User: A phenylalanine on a strand of UreE, a urease accessory protein from Bacillaceae, offers an aromatic ring for a partner to settle against. I have a 71-residue minibinder for that site.

The target sequence is: MIIEKVITNLDALGQDEIKRRHMEKVYLESAHLVKRIQRVKTDHGRELGIRLTEPRDLEAGDVLYMDDQNMIVIDVLSDDLLIIRPRSINEMGNIAHQLGNRHLPAQFEGDEMLVQYDYLVEELLEELRIPFTREERKVKQAFRHIGHSHE

The starting binder is: GKLYSFTVEFRADGKVHTMKVAVSRSSSGVNLFFTGFDAVEDKTPSAPEDTVAAVASRIQREAKKLLREAQ

Modelled complex:
Amino acid sequence: MIIEKVITNLDALGQDEIKRRHMEKVYLESAHLVKRIQRVKTDHGRELGIRLTEPRDLEAGDVLYMDDQNMIVIDVLSDDLLIIRPRSINEMGNIAHQLGNRHLPAQFEGDEMLVQYDYLVEELLEELRIPFTREERKVKQAFRHIGHSHE
Amino acid sequence: GKLYSFTVEFRADGKVHTMKVAVSRSSSGVNLFFTGFDAVEDKTPSAPEDTVAAVASRIQREAKKLLREAQ
Repeated sequence: MIIEKVITNLDALGQDEIKRRHMEKVYLESAHLVKRIQRVKTDHGRELGIRLTEPRDLEAGDVLYMDDQNMIVIDVLSDDLLIIRPRSINEMGNIAHQLGNRHLPAQFEGDEMLVQYDYLVEELLEELRIPFTREERKVKQAFRHIGHSHE
Repeated sequence: GKLYSFTVEFRADGKVHTMKVAVSRSSSGVNLFFTGFDAVEDKTPSAPEDTVAAVASRIQREAKKLLREAQ
């Protein structure tokens, strides 16, 4: 079976629509969300080809197949993240500057800054005494680095 | 993917800071790169300082706006 488009995302479905269907999952590492052409296997052992016709990344909760009784959904494996919680704008500016110097992508969730775990960033946060935690989280979207965003 | 950028100004510790933020046009849309920084003495020190929450919210809104307009 070849999947050429994402039908919808779980975020766009009501809980009743989700709960009445059997959910078959494709587990992906977050780094693979950017691959529009790939072969995957579901948690039921079903093999799928993904070949998206539109230039987009996959996202967590993307629905690849849906009928009245069944759905196949992307589920993203957790990333090892640093969750950075600056206490002041000076702390936020300092860590943003340091991330920029290292060309590291960041995401925001509220006032939390999220980066992929990097031991050098962890050491920097400790040196600057900026509050953070190291947590495993499922990101909605992949982290992309600058060198890959021009392709 | 095209790289889009915007500038955020904020006030802290008697300075007006300028931060340039770049966003990838990739479909992920939320990855931010901090590409430029400047700070000058704040010649209007009575102006209120910005908070982390306010600046974070502005960055997120500007990034989403740029990506929406680029589509």

How do they meet?

Advisor: All structures and binding effects here are computed predictions, not laboratory measurements. The binder's third strand pairs with the target backbone at Ala106, while binder Leu32, Phe34 and Ile59 surround that ring, target Phe108. The binder's first strand and helix cover target Ile89. Each mutant is compared with the template, the best design so far, beginning with this one.

User: Is S28T+F34M tolerated without loss of affinity?

Advisor: No, predicted affinity drops sharply, and the template stays. Binder Ser28 made a backbone hydrogen bond to target Gln141, and Phe34 lay against target Ala96, Phe108 and Met113. Flexible methionine may fill that hydrophobic patch less well, but the mutant cannot be placed reliably, so the cause is uncertain.

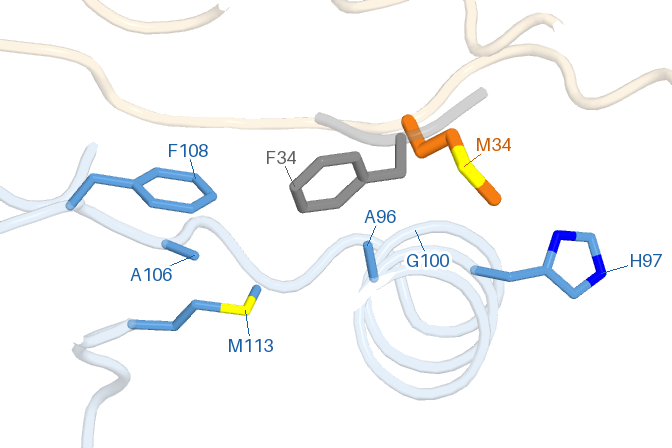
F34M near target Ala96, Phe108 and Met113, with the old side chain gray, the new one orange and the target's residues blue. Dashes in these pictures mark polar contacts in a single prediction; the description keeps to bonds found in a majority of the models.

User: If we make S24G+N31A, do we lose affinity?

Advisor: Yes, predicted affinity falls, so neither is kept. Binder position 24 has little contact either way. Binder Asn31, however, hydrogen-bonded to the backbone of target Ala142 and Arg144, and alanine only grazes that loop. Losing the amide is a plausible cause.

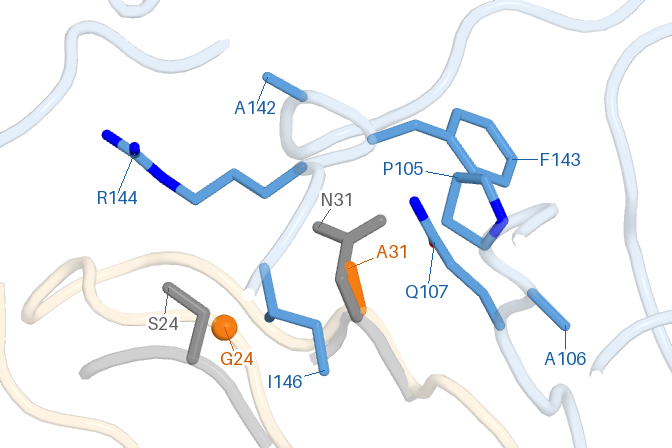
N31A and S24G with target Pro105, Ala142, Phe143 and Arg144.

User: Could you tell me whether S24R+S27G makes a weaker binder?

Advisor: It is predicted to be stronger, in fact, and becomes the template. Where serine had no steady contact, binder Arg24 lies along target Arg144, despite their like charges, and hydrogen-bonds to the backbone of target His145 and His148. Gly27 touches little, but its flexibility may help binder Ser26 and Ser28 form their new bonds to target Ala142 and Glu59.

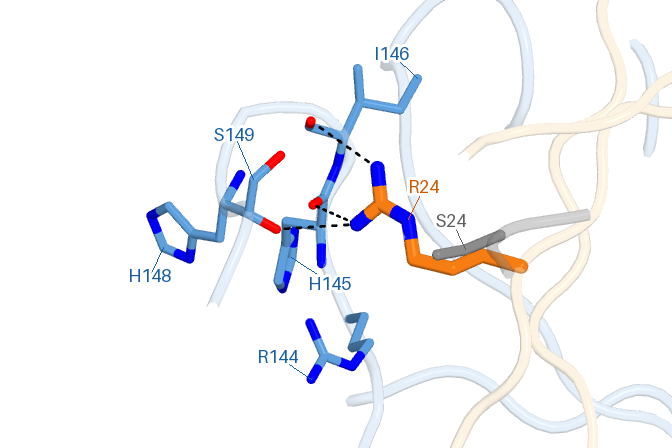
S24R beside target Arg144, His145 and His148.

User: Is R24S+L32V tolerated?

Advisor: Yes, with predicted affinity about unchanged, so the template stands. Binder Val32 keeps leucine's backbone pairing with target Ala106 and its contact with Phe108. Ser24 gives up the arginine's contacts, so either those matter little or valine, which suits strands, compensates.

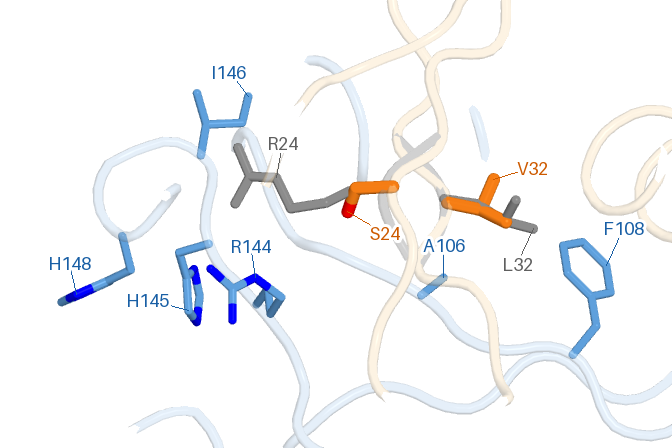
L32V and R24S with target Ala106, Phe108 and Arg144.

User: Do we lose affinity with M19L+F33N?

Advisor: Yes, the predicted loss is large, and we keep the template. Binder Leu19 sits closer to target Ala96 than methionine did. Asn33 gains a bond to the target Arg144 backbone, but loses the ring's contacts with Leu104 and His145. A small amide probably covers this surface too poorly.

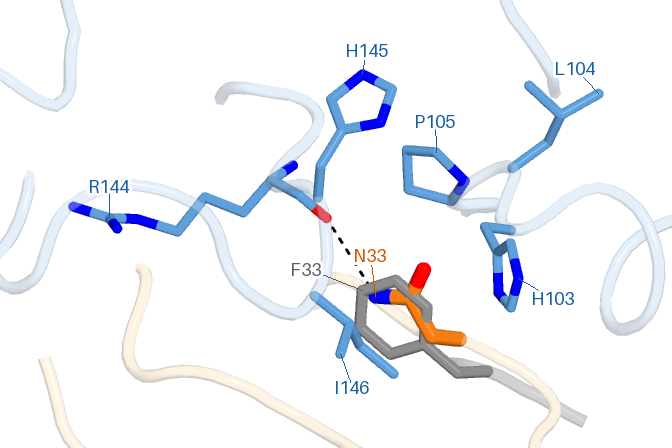
F33N among target Leu104, Pro105, Arg144 and His145.

User: I wonder whether G1Y+I59V weakens the binder.

Advisor: Yes, it is predicted to be weaker and is set aside. Binder Tyr1 rests on target Arg144, which glycine only brushed, and Val59 still meets target Phe108. The shorter valine may fit less snugly, but the contacts don't explain the loss.

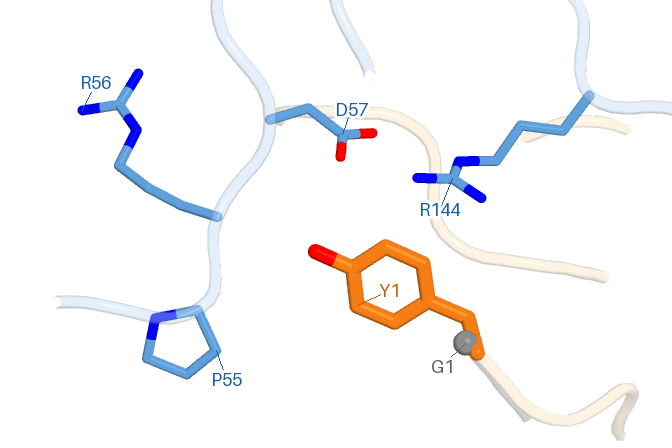
G1Y near target Asp57 and Arg144.

User: Is F33Y+F37Y tolerated without loss of affinity?

Advisor: Yes, predicted affinity even improves, making this the template. Binder Tyr33 keeps target Pro105 and Ile146, trades Leu104 and His145 for Arg144, and hydrogen-bonds to that arginine's backbone. Binder Tyr37 stays against target Gly93 and His97 but leaves Ala96, which binder Met19 now covers. Offering both a ring and a hydroxyl may suit position 33, though either substitution could be responsible.

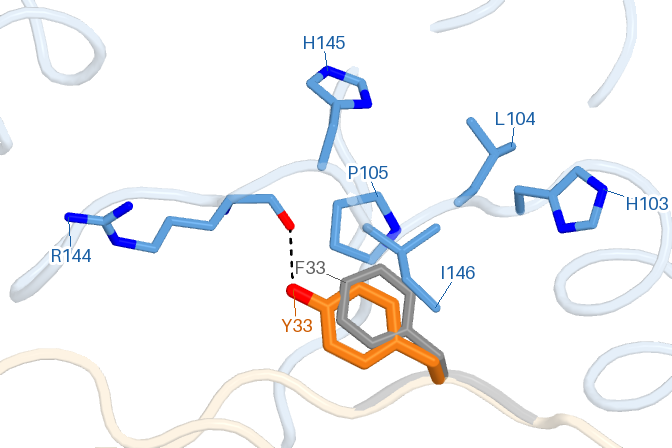
F33Y with target Pro105, Arg144 and Ile146.

User: If we make R24A+G29Y, do we lose affinity?

Advisor: Yes, computed affinity falls, and the template is unchanged. Binder Ala24 cannot reach target Arg144. Tyr29 turns a glancing contact with target Gln141 into packing and a backbone bond, but binder Ser26 loses its hold on Gln141 and Ala142. Since an earlier mutant tolerated losing Arg24, crowding by tyrosine is a reasonable suspect.

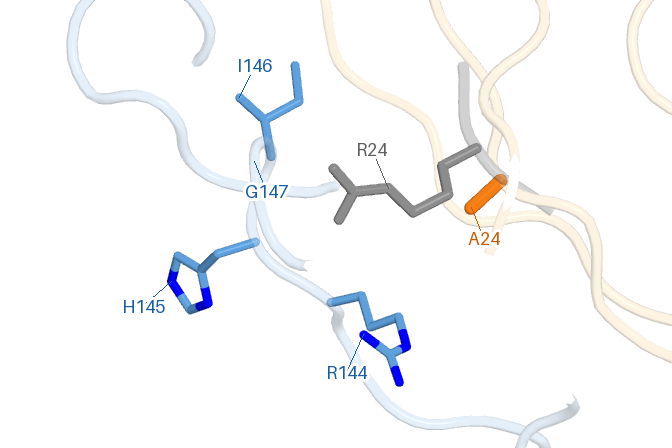
R24A near target Arg144 and His145.

User: Would M19I+S28D make it a weaker binder?

Advisor: Yes, much weaker in the prediction, so it is dropped. Binder Ile19 largely withdraws from target Ala96. Asp28 keeps the backbone bond to target Glu59, but replaces serine's side-chain bond with a negative charge beside another. Repulsion likely contributes.

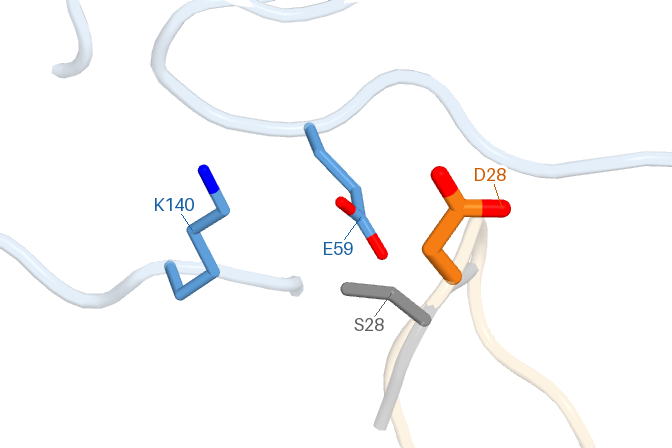
S28D beside target Glu59 and Lys140.

User: Is S28Y+F34I tolerated?

Advisor: No, much of the predicted affinity is lost, and the template remains. Binder Tyr28 also lacks serine's side-chain bond to target Glu59. In this template, binder Phe34 spans target Ala96, Leu99 and Met113, whereas isoleucine holds only Ala96, apparently too short for the rest.

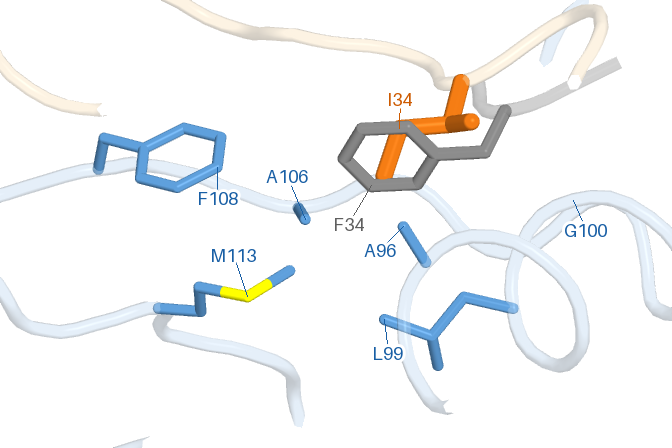
F34I facing target Ala96, Leu99 and Met113.

User: Does L32K+V52F cost us affinity?

Advisor: Yes, heavily by prediction, so neither carries forward. Binder Leu32 lay against target Phe108, and Val52 against target Ser88 and Ile89. Lysine could bury a charge and phenylalanine could overfill its space, but without a trustworthy modelled complex, both are guesses.

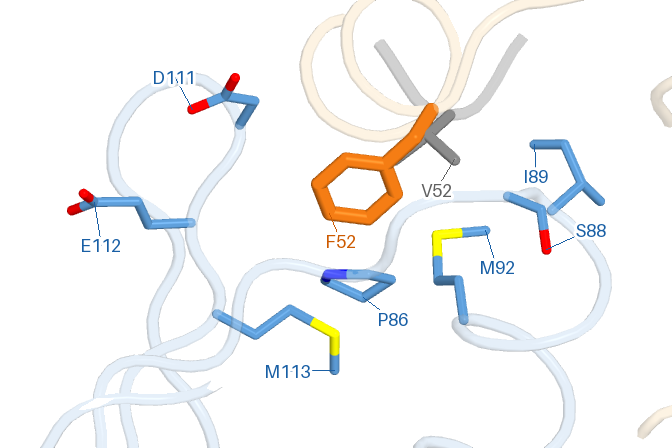
V52F near target Ser88, Ile89 and Met92.

User: Can you tell me if S26T+N31D weakens binding?

Advisor: Yes, modelled binding is weaker, and the template stays. Binder Thr26 keeps serine's contacts and adds target Arg144. Asp31 retains the bond to target Gln107, swaps the Ala142 backbone bond for one to Arg144, and gains packing. The contacts don't account for the decline, although aspartate cannot donate side-chain hydrogen bonds as asparagine does.

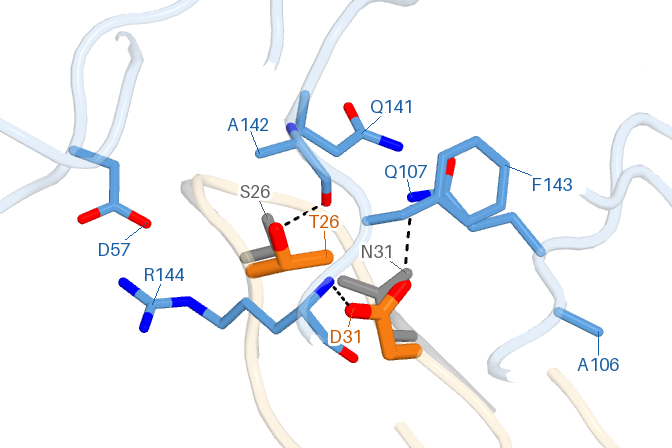
N31D and S26T with target Gln107, Ala142 and Arg144.

User: Is L32M+F34I tolerated without loss of affinity?

Advisor: No, predicted affinity plunges, and the mutant is discarded. Binder Met32 preserves leucine's contacts with target Ala106 and Phe108, while Ile34 again misses target Leu99 and Met113. That repetition points toward the missing ring, though it doesn't isolate it.

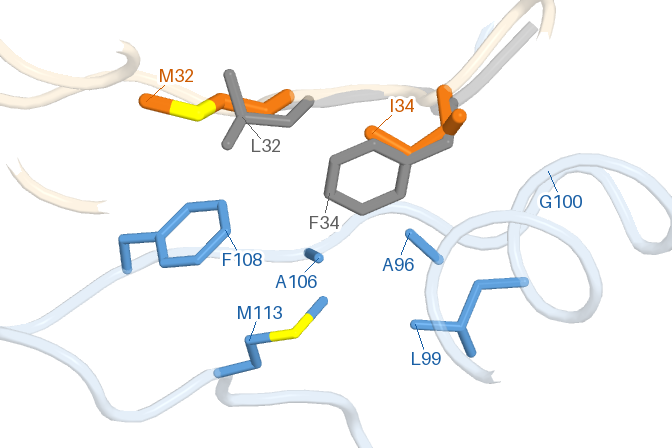
F34I and L32M with target Ala96, Ala106, Phe108 and Met113.

User: If we make F34D+A53R, do we lose affinity?

Advisor: Yes, the computed fall is steep, so the template holds. Binder Arg53 forms a salt bridge with target Asp111, which alanine scarcely reached. Asp34 bonds to the target His97 backbone but abandons Leu99 and Met113. A carboxylate in this greasy patch probably costs more than the bridge returns.

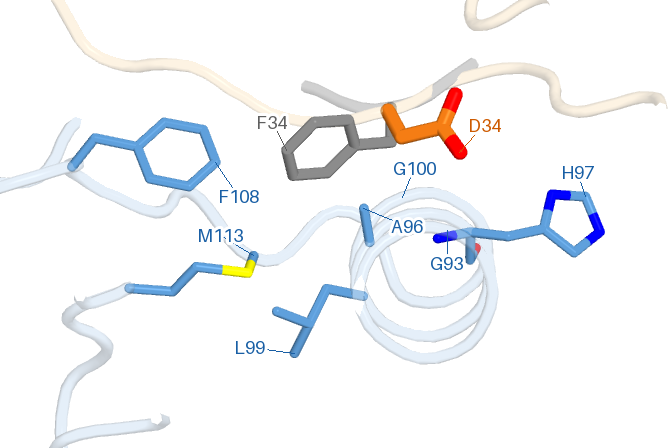
F34D near target Ala96, His97, Leu99 and Met113.

User: I was wondering whether V30P+D50V gives a weaker binder.

Advisor: It gives a stronger one by prediction, and this becomes the template. Before and after, binder position 30 only skims target Ala106 and Gln107, and position 50 skims target Ile89. Elsewhere, binder Gly27 and Asn31 gain bonds to target Asp57 and the Arg144 backbone, while bonds to target Asn90 and Gln107 go. Proline may stiffen the strand's start, but direct contacts don't explain the gain.

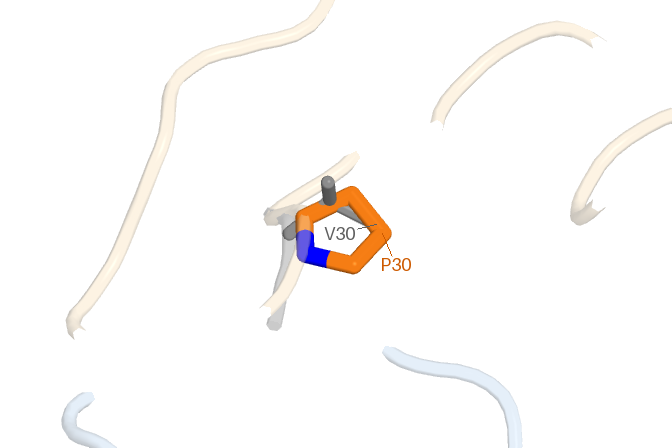
V30P, with no target residue close enough to draw.

User: Is F10A+D13Y tolerated?

Advisor: Yes, predicted affinity is about the same, and we stay with the template. Binder Ala10 loses most of the ring's contact with target Ile89, and Tyr13 loses aspartate's bond to the target Asn90 backbone. This edge seems forgiving, perhaps because other binder residues also cover Ile89.

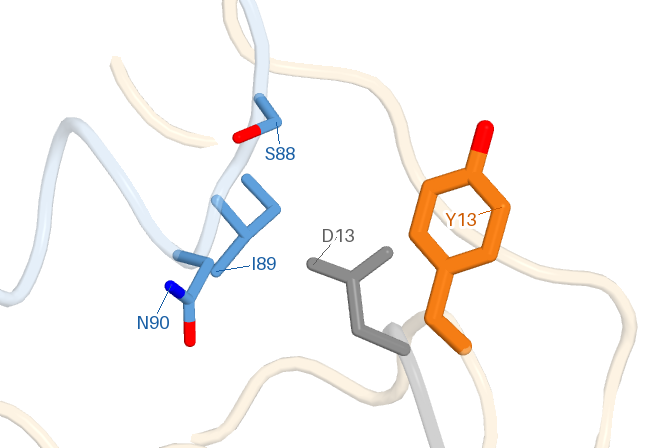
D13Y near target Ile89 and Asn90.

User: Do we lose affinity with G27K+Y33F?

Advisor: Yes, a great deal in the prediction, so neither is adopted. Binder Lys27 loses glycine's backbone bond to target Asp57 and lies against positively charged Arg144. Phe33 keeps target Pro105 and Ile146 but loses the Arg144 backbone bond. Binder Ser26 and Ser28 also lose bonds, suggesting that lysine disturbs the turn.

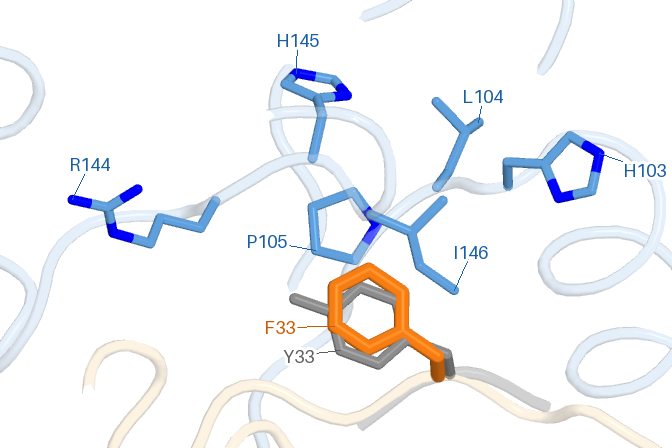
Y33F with target Pro105, Arg144, His145 and Ile146.

User: Might F34N+V52W make the binder weaker?

Advisor: Yes, it is predicted to be far weaker and is not kept. The binder shifts on the target. Binder Asn34 leaves target Ala96 and Met113 and pairs with the Ala106 backbone, while Trp52 spreads beyond valine's footprint onto target Met92, Phe108 and Asp111. Binder Ser26 and Gly27 lose their bonds. Losing one ring and adding a bulky one elsewhere may force the move.

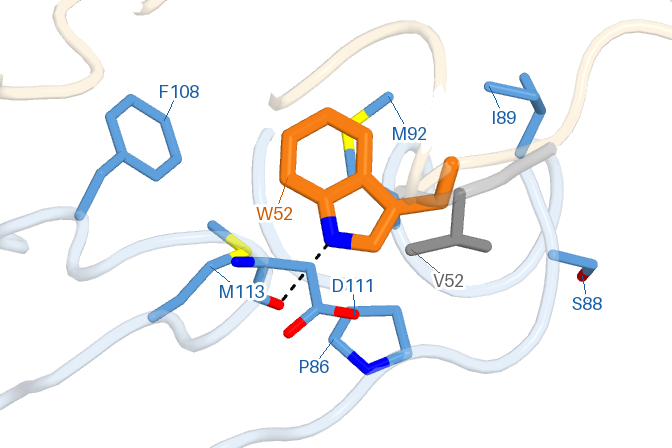
V52W among target Ile89, Met92, Phe108 and Asp111.

User: Which design is best overall?

Advisor: The template carrying S24R+S27G+V30P+F33Y+F37Y+D50V, which has a confidently modelled interface and is predicted to bind far better than the start.

Its sequence is: GKLYSFTVEFRADGKVHTMKVAVRRSGSGPNLYFTGYDAVEDKTPSAPEVTVAAVASRIQREAKKLLREAQ

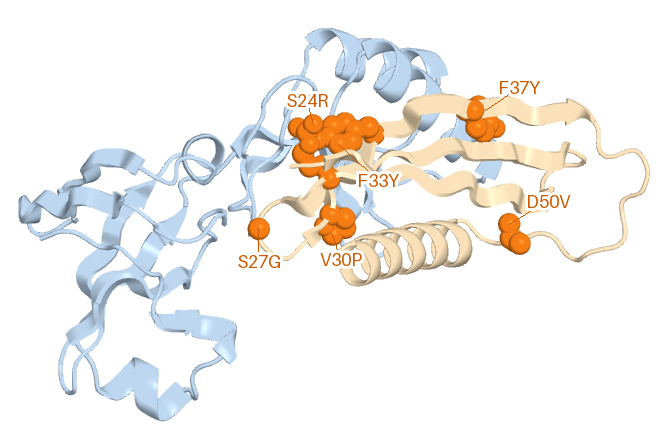
The final complex, with the target pale blue, the binder pale orange and side chains that differ from the start as orange spheres.

User: What does this target want from a binder?

Advisor: The substitutions came in pairs, so individual roles are inferred. The predictions favor a strand paired with target Ala106, with a hydrophobic residue such as leucine or valine at binder position 32 and isoleucine at 59 against target Phe108. They favor phenylalanine at binder position 34, between target Ala96 and Met113, since every mutant replacing it fares far worse. Tyrosines suit binder position 33, beside target Pro105 and Arg144, and 37, beside target His97.

Along the target's loops, the predictions favor binder Ser26, Gly27, Ser28 and Asn31 for hydrogen bonding, with proline at 30. Binder Arg24 adds contacts but may be dispensable, as may Phe10 and Asp13. They disfavor a negative charge beside target Glu59, charged or small polar side chains in the hydrophobic center, and bulky ones at binder positions 27 to 29 or 52.